The target was a ribosomal protein eL8/eL30/eS12/Gadd45 domain-containing protein from Clostridiaceae.

Target sequence: MSNKFLSLLGLAQRSGNLITGEDTCEIYIKKGKVKLIIVAHDASENTKKKFHDLCVYRNIKIITYGDRDEMSHAIGKSNRAVYGIKDMAFSETLIKLITEDGHSVKNSGGE

Starting minibinder sequence: SNYPPYYYQGEAALALVFLEGHSREQILDANRIIADESLSPEERVERLKALGMDIAARLYASAVKGGMEEELIEFARVDLKELQ

In silico complex, binder last:
């Protein structure tokens, strides 16, 4: 997980473009106010399933990525497993950083 | 302070994350634009776009809409000091 991703997550939080927490994210998803959901890799399976089902039903992009502790610390919180991005520019850029991190590792391998 | 290190680096991330792959002069110019108190936020967006920094311009606009204009000026000043 890159420092750029964590720094951008922190900027989204500081600028009011990020929400976090299971209850808060669920409310905003149902209001149609969320462009992207990020669920930490170490979130419970129940949490992952809940938010996957919520997002698929409403056609909201959802990605499992990052660690609970690192992402919580980047936004000045603790023990946050679910992150909602309200702004399209932040959402698109965060997705790009996630994709580059995953693809970079996968594509650097040889036979 | 109750901030993690990445929260403090948020201002640097605006300048660095979206300026990666740009020349040192472009990065300096973007930070000078953001730090210029004589410009309106709208003028800063237009100037960032003129540098070819459309992603940075959109993120700047969104962050300012969230009330971060003065913090971003301060952050850009820190980046200019670091880059000199």
């Amino acid at each position: 997980m890159s420092n750029k991703f964590l720094s951008l997550l922190g900027l989204a939080q500081r600028s009011g473009n990020l929400i976090t927490g299971e209850d808060t994210c669920e409310i905003y998803i149902k209001k149609g106010k969320v462009k992207l959901i990020i669920v930490a890799h170490d979130a419970s399976e129940n949490t992952k399933k809940k938010f996957h089902d919520l997002c698929v039903y409403r056609n909201i992009k959802i990605i499992t990525y990052g660690d609970r502790d690192e992402m919580s610390h980047a936004i000045g919180k603790s023990n946050r497993a679910v992150y909602g991005i309200k702004d399209m520019a932040f959402s698109e850029t965060l997705i790009k950083l996630i994709t580059e991190d995953g693809h970079s590792v996968k594509n650097s391998g040889g036979e | 302070s109750n901030y993690p290190p990445y929260y403090y680096q948020g201002e640097a991330a605006l300048a660095l994350v979206f300026l990666e792959g740009h020349s040192r002069e472009q990065i300096l110019d973007a930070n000078r634009i953001i730090a210029d108190e004589s410009l309106s936020p709208e003028e800063r967006v237009e100037r960032l776009k003129a540098l070819g920094m459309d992603i940075a311009a959109r993120l700047y606009a969104s962050a300012v809409k969230g009330g971060m204009e003065e913090e971003l000026i301060e952050f850009a000043r820190v980046d200019l000091k670091e880059l000199q």

All structures, and the effect of every mutation on binding, were predicted computationally rather than measured.

## Variant 1: position 66

Glycine 66, in binder helix 4, was mutated to threonine. The glycine had only grazed target Ser15. This variant was predicted to associate far less readily than the starting design, which remained the running best. It could not be placed reliably on the target, possibly because the site lacked room for a side chain or needed a backbone conformation that favors glycine.

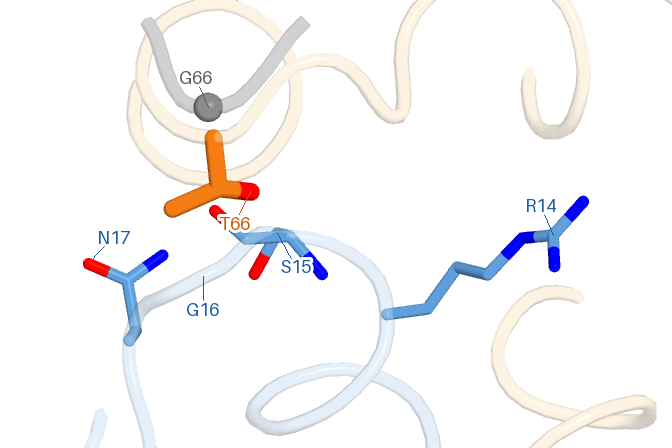
Glycine 66 to threonine, laid onto the earlier pose, with the old residue gray, the new one orange, and target Arg14, Ser15, Gly16 and Asn17 blue. Here and below, any dashes link polar atoms that lie close in one sampled model; the discussion ignores those that don't recur across predictions.

## Variant 2: positions 62 and 66

Serine 62 to asparagine was combined with glycine 66 to serine, both in helix 4. Ser62 had hydrogen-bonded to target Asp87 and rested against target Phe90, while Gly66 lay beside target Ser15. With these mutations, the binder was predicted to hold the target much less firmly. No dependable binding arrangement emerged. A disrupted hydrogen bond or the loss of glycine could each have been responsible.

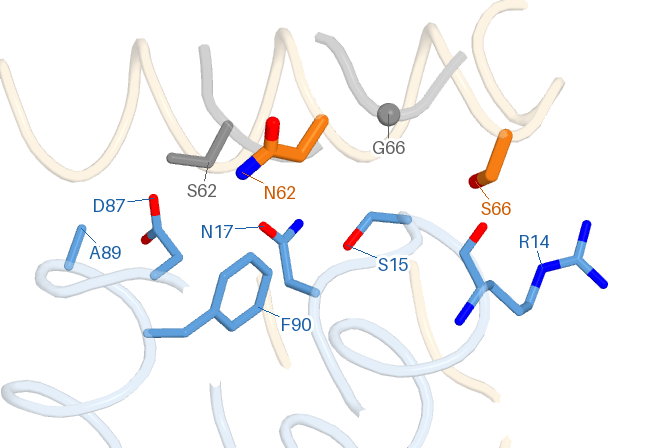
Serine 62 to asparagine and glycine 66 to serine, with target Arg14, Ser15, Asn17, Asp87, Ala89 and Phe90.

## Variant 3: positions 3 and 14

Tyrosine 3 to tryptophan changed a loop residue with no consistent target contact, and leucine 14 to methionine changed a helix 1 residue touching target Leu11. The predicted change in binding was negligible, and neither was kept. The binder shifted, bringing Trp3 against target Arg14 and leaving Met14 without a steady partner, so gain and loss may have cancelled.

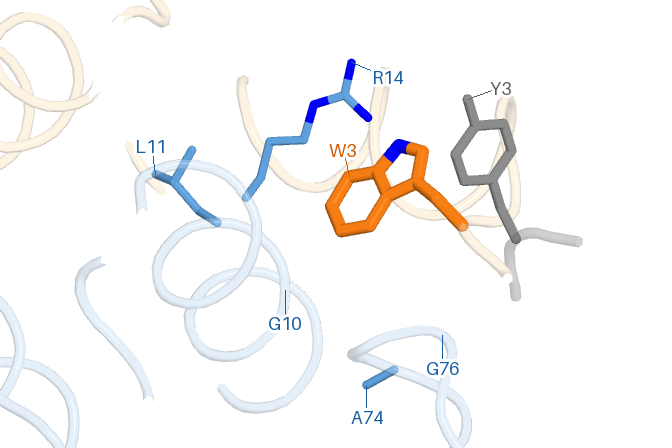
Tyrosine 3 to tryptophan, with target Gly10, Leu11, Arg14, Ala74 and Gly76.

## Variant 4: positions 58 and 68

Arginine 58 to lysine accompanied methionine 68 to glutamine. Arg58, in helix 4, had touched target Ala89 and formed a salt bridge with target Glu92. Met68, in helix 5, had lain across target Leu11, Arg14 and Ser15. The variant was expected to associate far less readily than the running best, and its placement was uncertain. Lysine's shorter reach or glutamine's polarity might have been the cause.

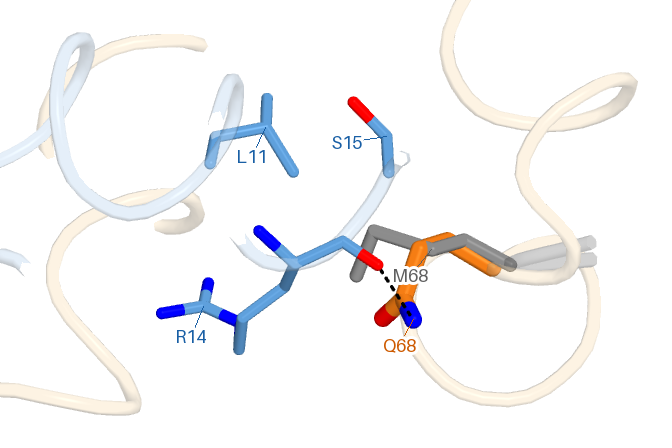
Methionine 68 to glutamine, with target Leu11, Arg14 and Ser15.

## Variant 5: positions 18 and 68

Phenylalanine 18 to isoleucine was paired with methionine 68 to arginine. The loop residue Phe18 had contacted target Thr93, and Met68 had covered target Leu11, Arg14 and Ser15. With this pair, the modelled binder held the target far less firmly, and its contacts could not be established. A positive charge beside target Arg14 was plausibly unfavorable, although Ile18 may have contributed.

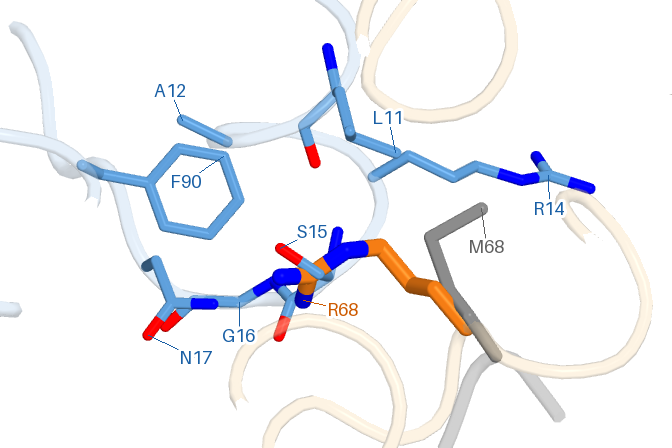
Methionine 68 to arginine, overlaid on the earlier pose, with target residues including Leu11, Arg14, Ser15 and Phe90.

## Variant 6: positions 6 and 59

Tyrosine 6 to threonine was introduced with leucine 59 to threonine. Tyr6, in a loop, had brushed target Ser7 and Ala74, while Leu59, in helix 4, had packed against target Ala89 and Phe90. Predicted binding increased, and this variant became the running best.

Thr6 made no lasting contact. Thr59 preserved leucine's packing and added hydrogen bonds to the target's Ala89 backbone and Thr93. The binder also shifted, setting Leu14 and Phe18 against target Lys4, and Leu19 against target Lys96. Threonine, bearing both a methyl and a hydroxyl, probably suited this partly polar surface, although neither mutation was tested alone.

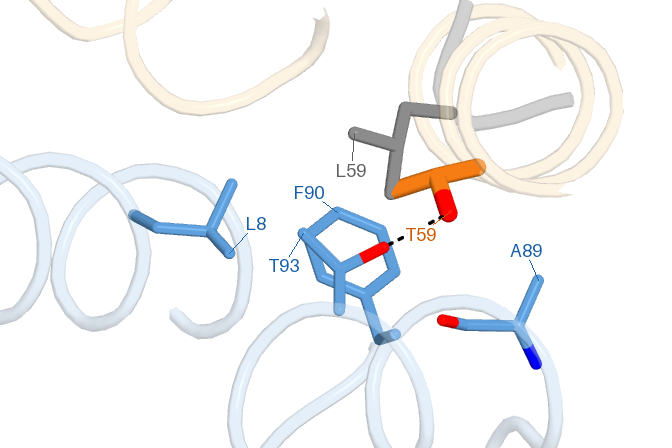
Leucine 59 to threonine, with target Leu8, Ala89, Phe90 and Thr93.

## Variant 7: position 19

Leucine 19, a binder loop residue now resting on target Lys96, was mutated to phenylalanine. The variant was predicted to associate about as readily as the running best and was set aside. Phe19 reached target Thr93 as well as Lys96, but the extra contact apparently added little.

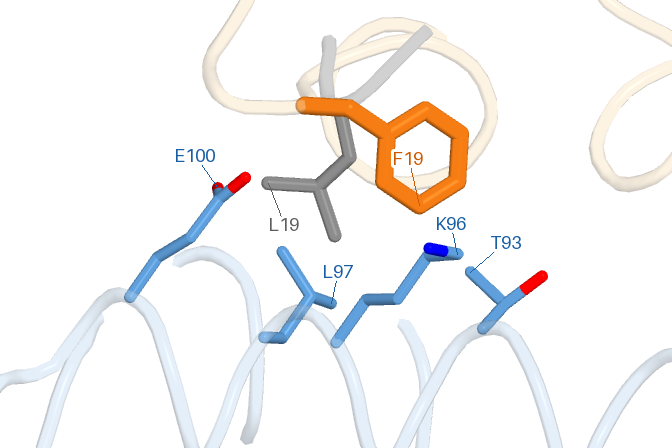
Leucine 19 to phenylalanine, with target Thr93, Lys96, Leu97 and Glu100.

## Variant 8: position 72

Leucine 72 to alanine shortened a helix 5 side chain that had packed against target Leu11. With alanine, the binder was expected to hold the target much less firmly. No reliable complex was obtained, suggesting that the leucine provided important hydrophobic packing, either against the target or within the binder.

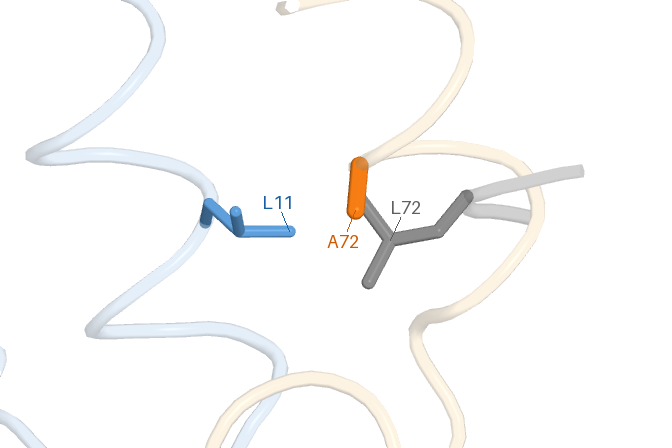
Leucine 72 to alanine, with target Leu11.

## Variant 9: positions 2 and 11

Asparagine 2 to lysine was combined with glutamate 11 to aspartate. Asn2, in a loop, had no regular target partner, and Glu11, in helix 1, had skimmed target Asn3, Lys4 and Ser7. Computed binding was essentially unchanged, and the running best stood. Both replacements behaved like their predecessors, as might be expected at the interface margin, though binder Leu16 gained contact with target Leu8.

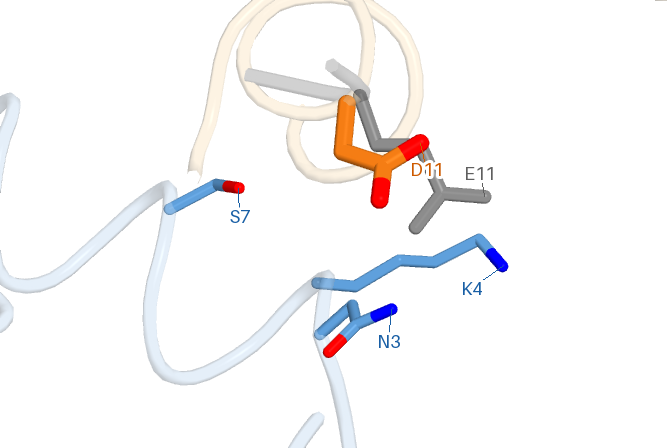
Glutamate 11 to aspartate, with target Asn3, Lys4 and Ser7.

## Variant 10: positions 4 and 15

Proline 4 to alanine accompanied alanine 15 to glutamate. In the running best, the loop residue Pro4 had no persistent target contact, while Ala15, in helix 1, touched target Lys4. The variant was modelled as associating about as readily as the running best and was not retained.

Neither new residue engaged the target. The binder moved, with Leu14 and Phe18 leaving target Lys4 and Leu19 leaving target Lys96. Instead, Val17 met target Ser7 and Leu8, and Phe18 met target Leu11, suggesting that this region had comparable alternative ways to pack.

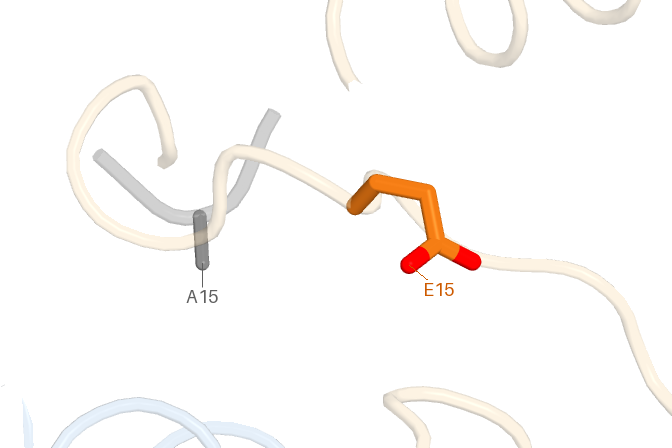
Alanine 15 to glutamate, with the old binder laid onto the new pose and no target residue near enough to draw.

## Variant 11: positions 16 and 59

Leucine 16 to phenylalanine was paired with threonine 59 to isoleucine. Leu16, in helix 1, had lightly touched target Leu11 and Thr93, while Thr59 had provided packing and hydrogen bonds around target Ala89, Phe90 and Thr93. With both mutations, the binder was predicted to hold the target less firmly.

Phe16 packed against target Leu8 and Leu11, and Ile59 against target Leu8, Ala89, Phe90 and Thr93. Binder Arg58 gained contact with target Ala89, but binder Leu14, Leu19 and Ala63 parted from target Lys4, Lys96 and Leu11, respectively. Isoleucine, like leucine, lacks a hydroxyl, so the lost hydrogen bonds were a likely cause, though Phe16 could not be excluded.

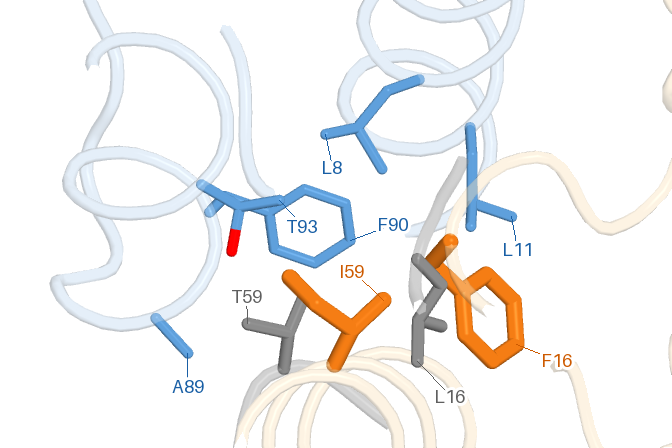
Threonine 59 to isoleucine and leucine 16 to phenylalanine, with target Leu8, Leu11, Ala89, Phe90 and Thr93.

## Variant 12: positions 4 and 68

Proline 4 to glutamate was made alongside methionine 68 to glutamate. Pro4 had lacked a steady partner, whereas Met68 had spanned target Leu11, Arg14 and Ser15. The outcome was a large decrease in predicted binding. Glu4 remained unengaged, and Glu68 kept methionine's partners while adding a salt bridge to target Arg14. These contacts did not explain the decline, but burying a carboxylate beside target Leu11 may have cost more than the bridge returned. Losing the proline may also have mattered.

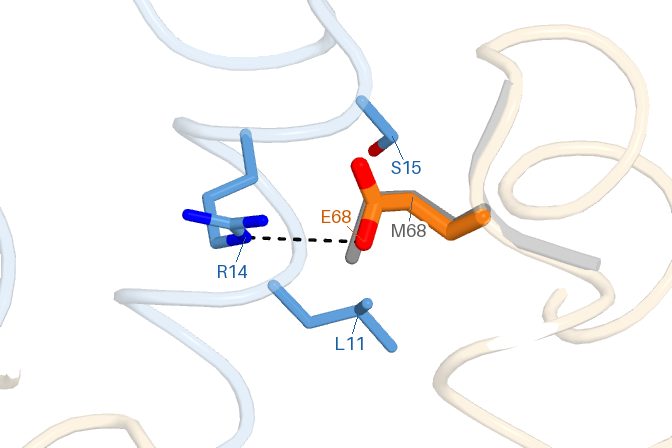
Methionine 68 to glutamate, with target Leu11, Arg14 and Ser15.

## Variant 13: position 72

Leucine 72, the helix 5 partner of target Leu11, was mutated to phenylalanine. This variant was predicted to associate less readily than the running best. Phe72 still touched target Leu11, but the binder was displaced. Its Val17 and Phe18 met target Leu97 and Thr93, respectively, and its Phe75 formed a backbone hydrogen bond to target Lys4. Meanwhile, Ala15 and Phe18 left target Lys4, and Leu19 left target Lys96. Together with the alanine result, this suggested a site fitted to leucine's size and shape.

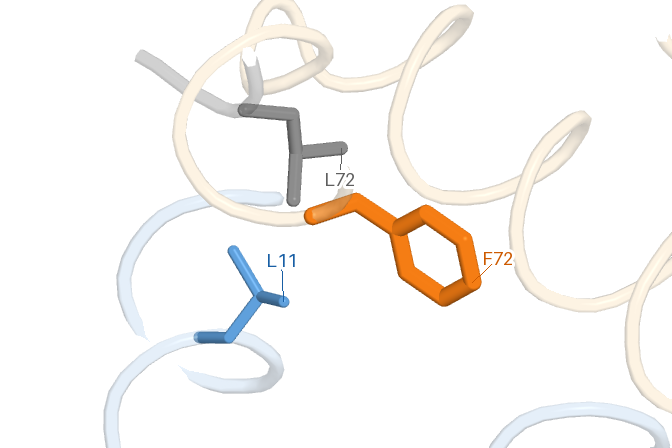
Leucine 72 to phenylalanine, with target Leu11.

## Variant 14: position 2

Asparagine 2 to alanine altered a binder loop residue without sustained target contact. With alanine, the binder was expected to hold the target about as firmly, and the mutation was not kept. Ala2 likewise found no partner, probably explaining the indifference, although binder Tyr8 came to rest on target Ser7.

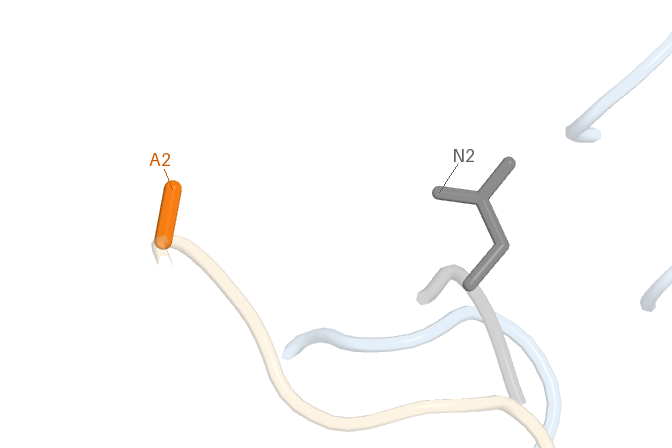
Asparagine 2 to alanine, with the old binder superimposed on the new pose and no target residue close enough to show.

## Variant 15: position 75

Phenylalanine 75, in binder helix 5, was mutated to serine. Its ring had made only glancing contact with target Arg14. Computed binding increased, making this variant the running best. Ser75 formed no stable target contact, so the contacts left the gain unexplained. Removing a bulky, little-used ring may have let neighboring side chains settle more favorably.

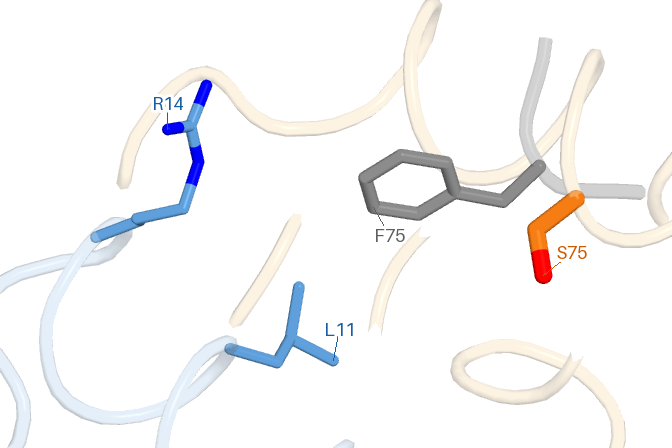
Phenylalanine 75 to serine, with target Leu11 and Arg14.

## Variant 16: position 68

Methionine 68, still lying across target Leu11, Arg14 and Ser15, was mutated to phenylalanine. The variant was predicted to associate far less readily than the running best, and no trustworthy placement was found. Hydrophobicity alone therefore seemed insufficient, perhaps because a rigid ring could not follow the surface as methionine's flexible chain did.

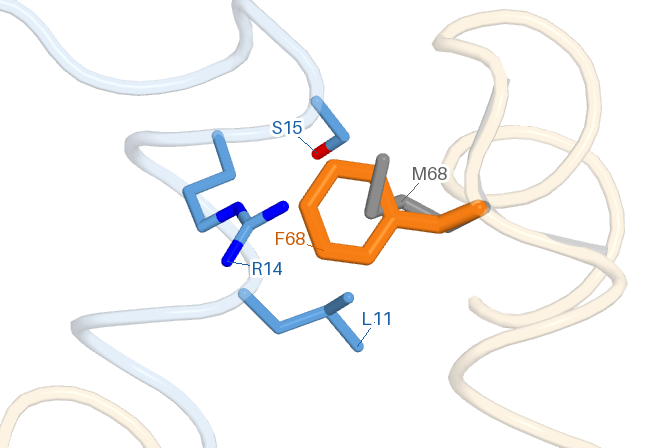
Methionine 68 to phenylalanine, with target Leu11, Arg14 and Ser15.

## The design and its interface

The best design overall was variant 15, which carried tyrosine 6 to threonine, leucine 59 to threonine and phenylalanine 75 to serine. Its interface was modelled confidently, and its predicted binding far exceeded that of the starting design.

Final sequence: SNYPPTYYQGEAALALVFLEGHSREQILDANRIIADESLSPEERVERLKALGMDIAARTYASAVKGGMEEELIESARVDLKELQ

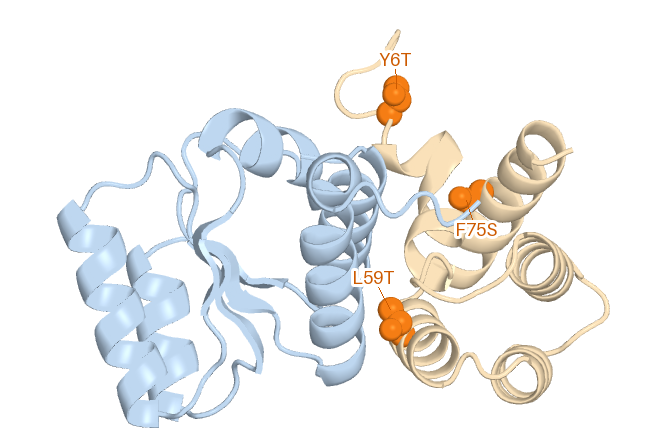
The whole final complex, with the target pale blue, the binder pale orange and the side chains that differ from the start as orange spheres.

The predictions favored an interface carried by binder helices 4 and 5. On helix 4, they favored a small side chain at position 59 able both to pack and to hydrogen-bond, as threonine did around target Ala89, Phe90 and Thr93. It was supported by Arg58 pairing with target Glu92, Ser62 bonding to target Asp87, and Ala63 touching target Leu11 and Phe90. On helix 5, they favored flexible, nonpolar Met68 and medium-sized aliphatic Leu72 against target Leu11, beside the salt bridge from Glu71 to target Arg14, and serine over phenylalanine at position 75.

The binder's amino terminus and positions 11, 14, 15 and 19 tolerated the mutations tried without predicted benefit. The predictions argued against replacing Gly66, shrinking or enlarging Leu72, or making position 68 aromatic. Less directly, because these mutations came in pairs, they also disfavored polar or charged residues at position 68 and a purely hydrophobic one at position 59.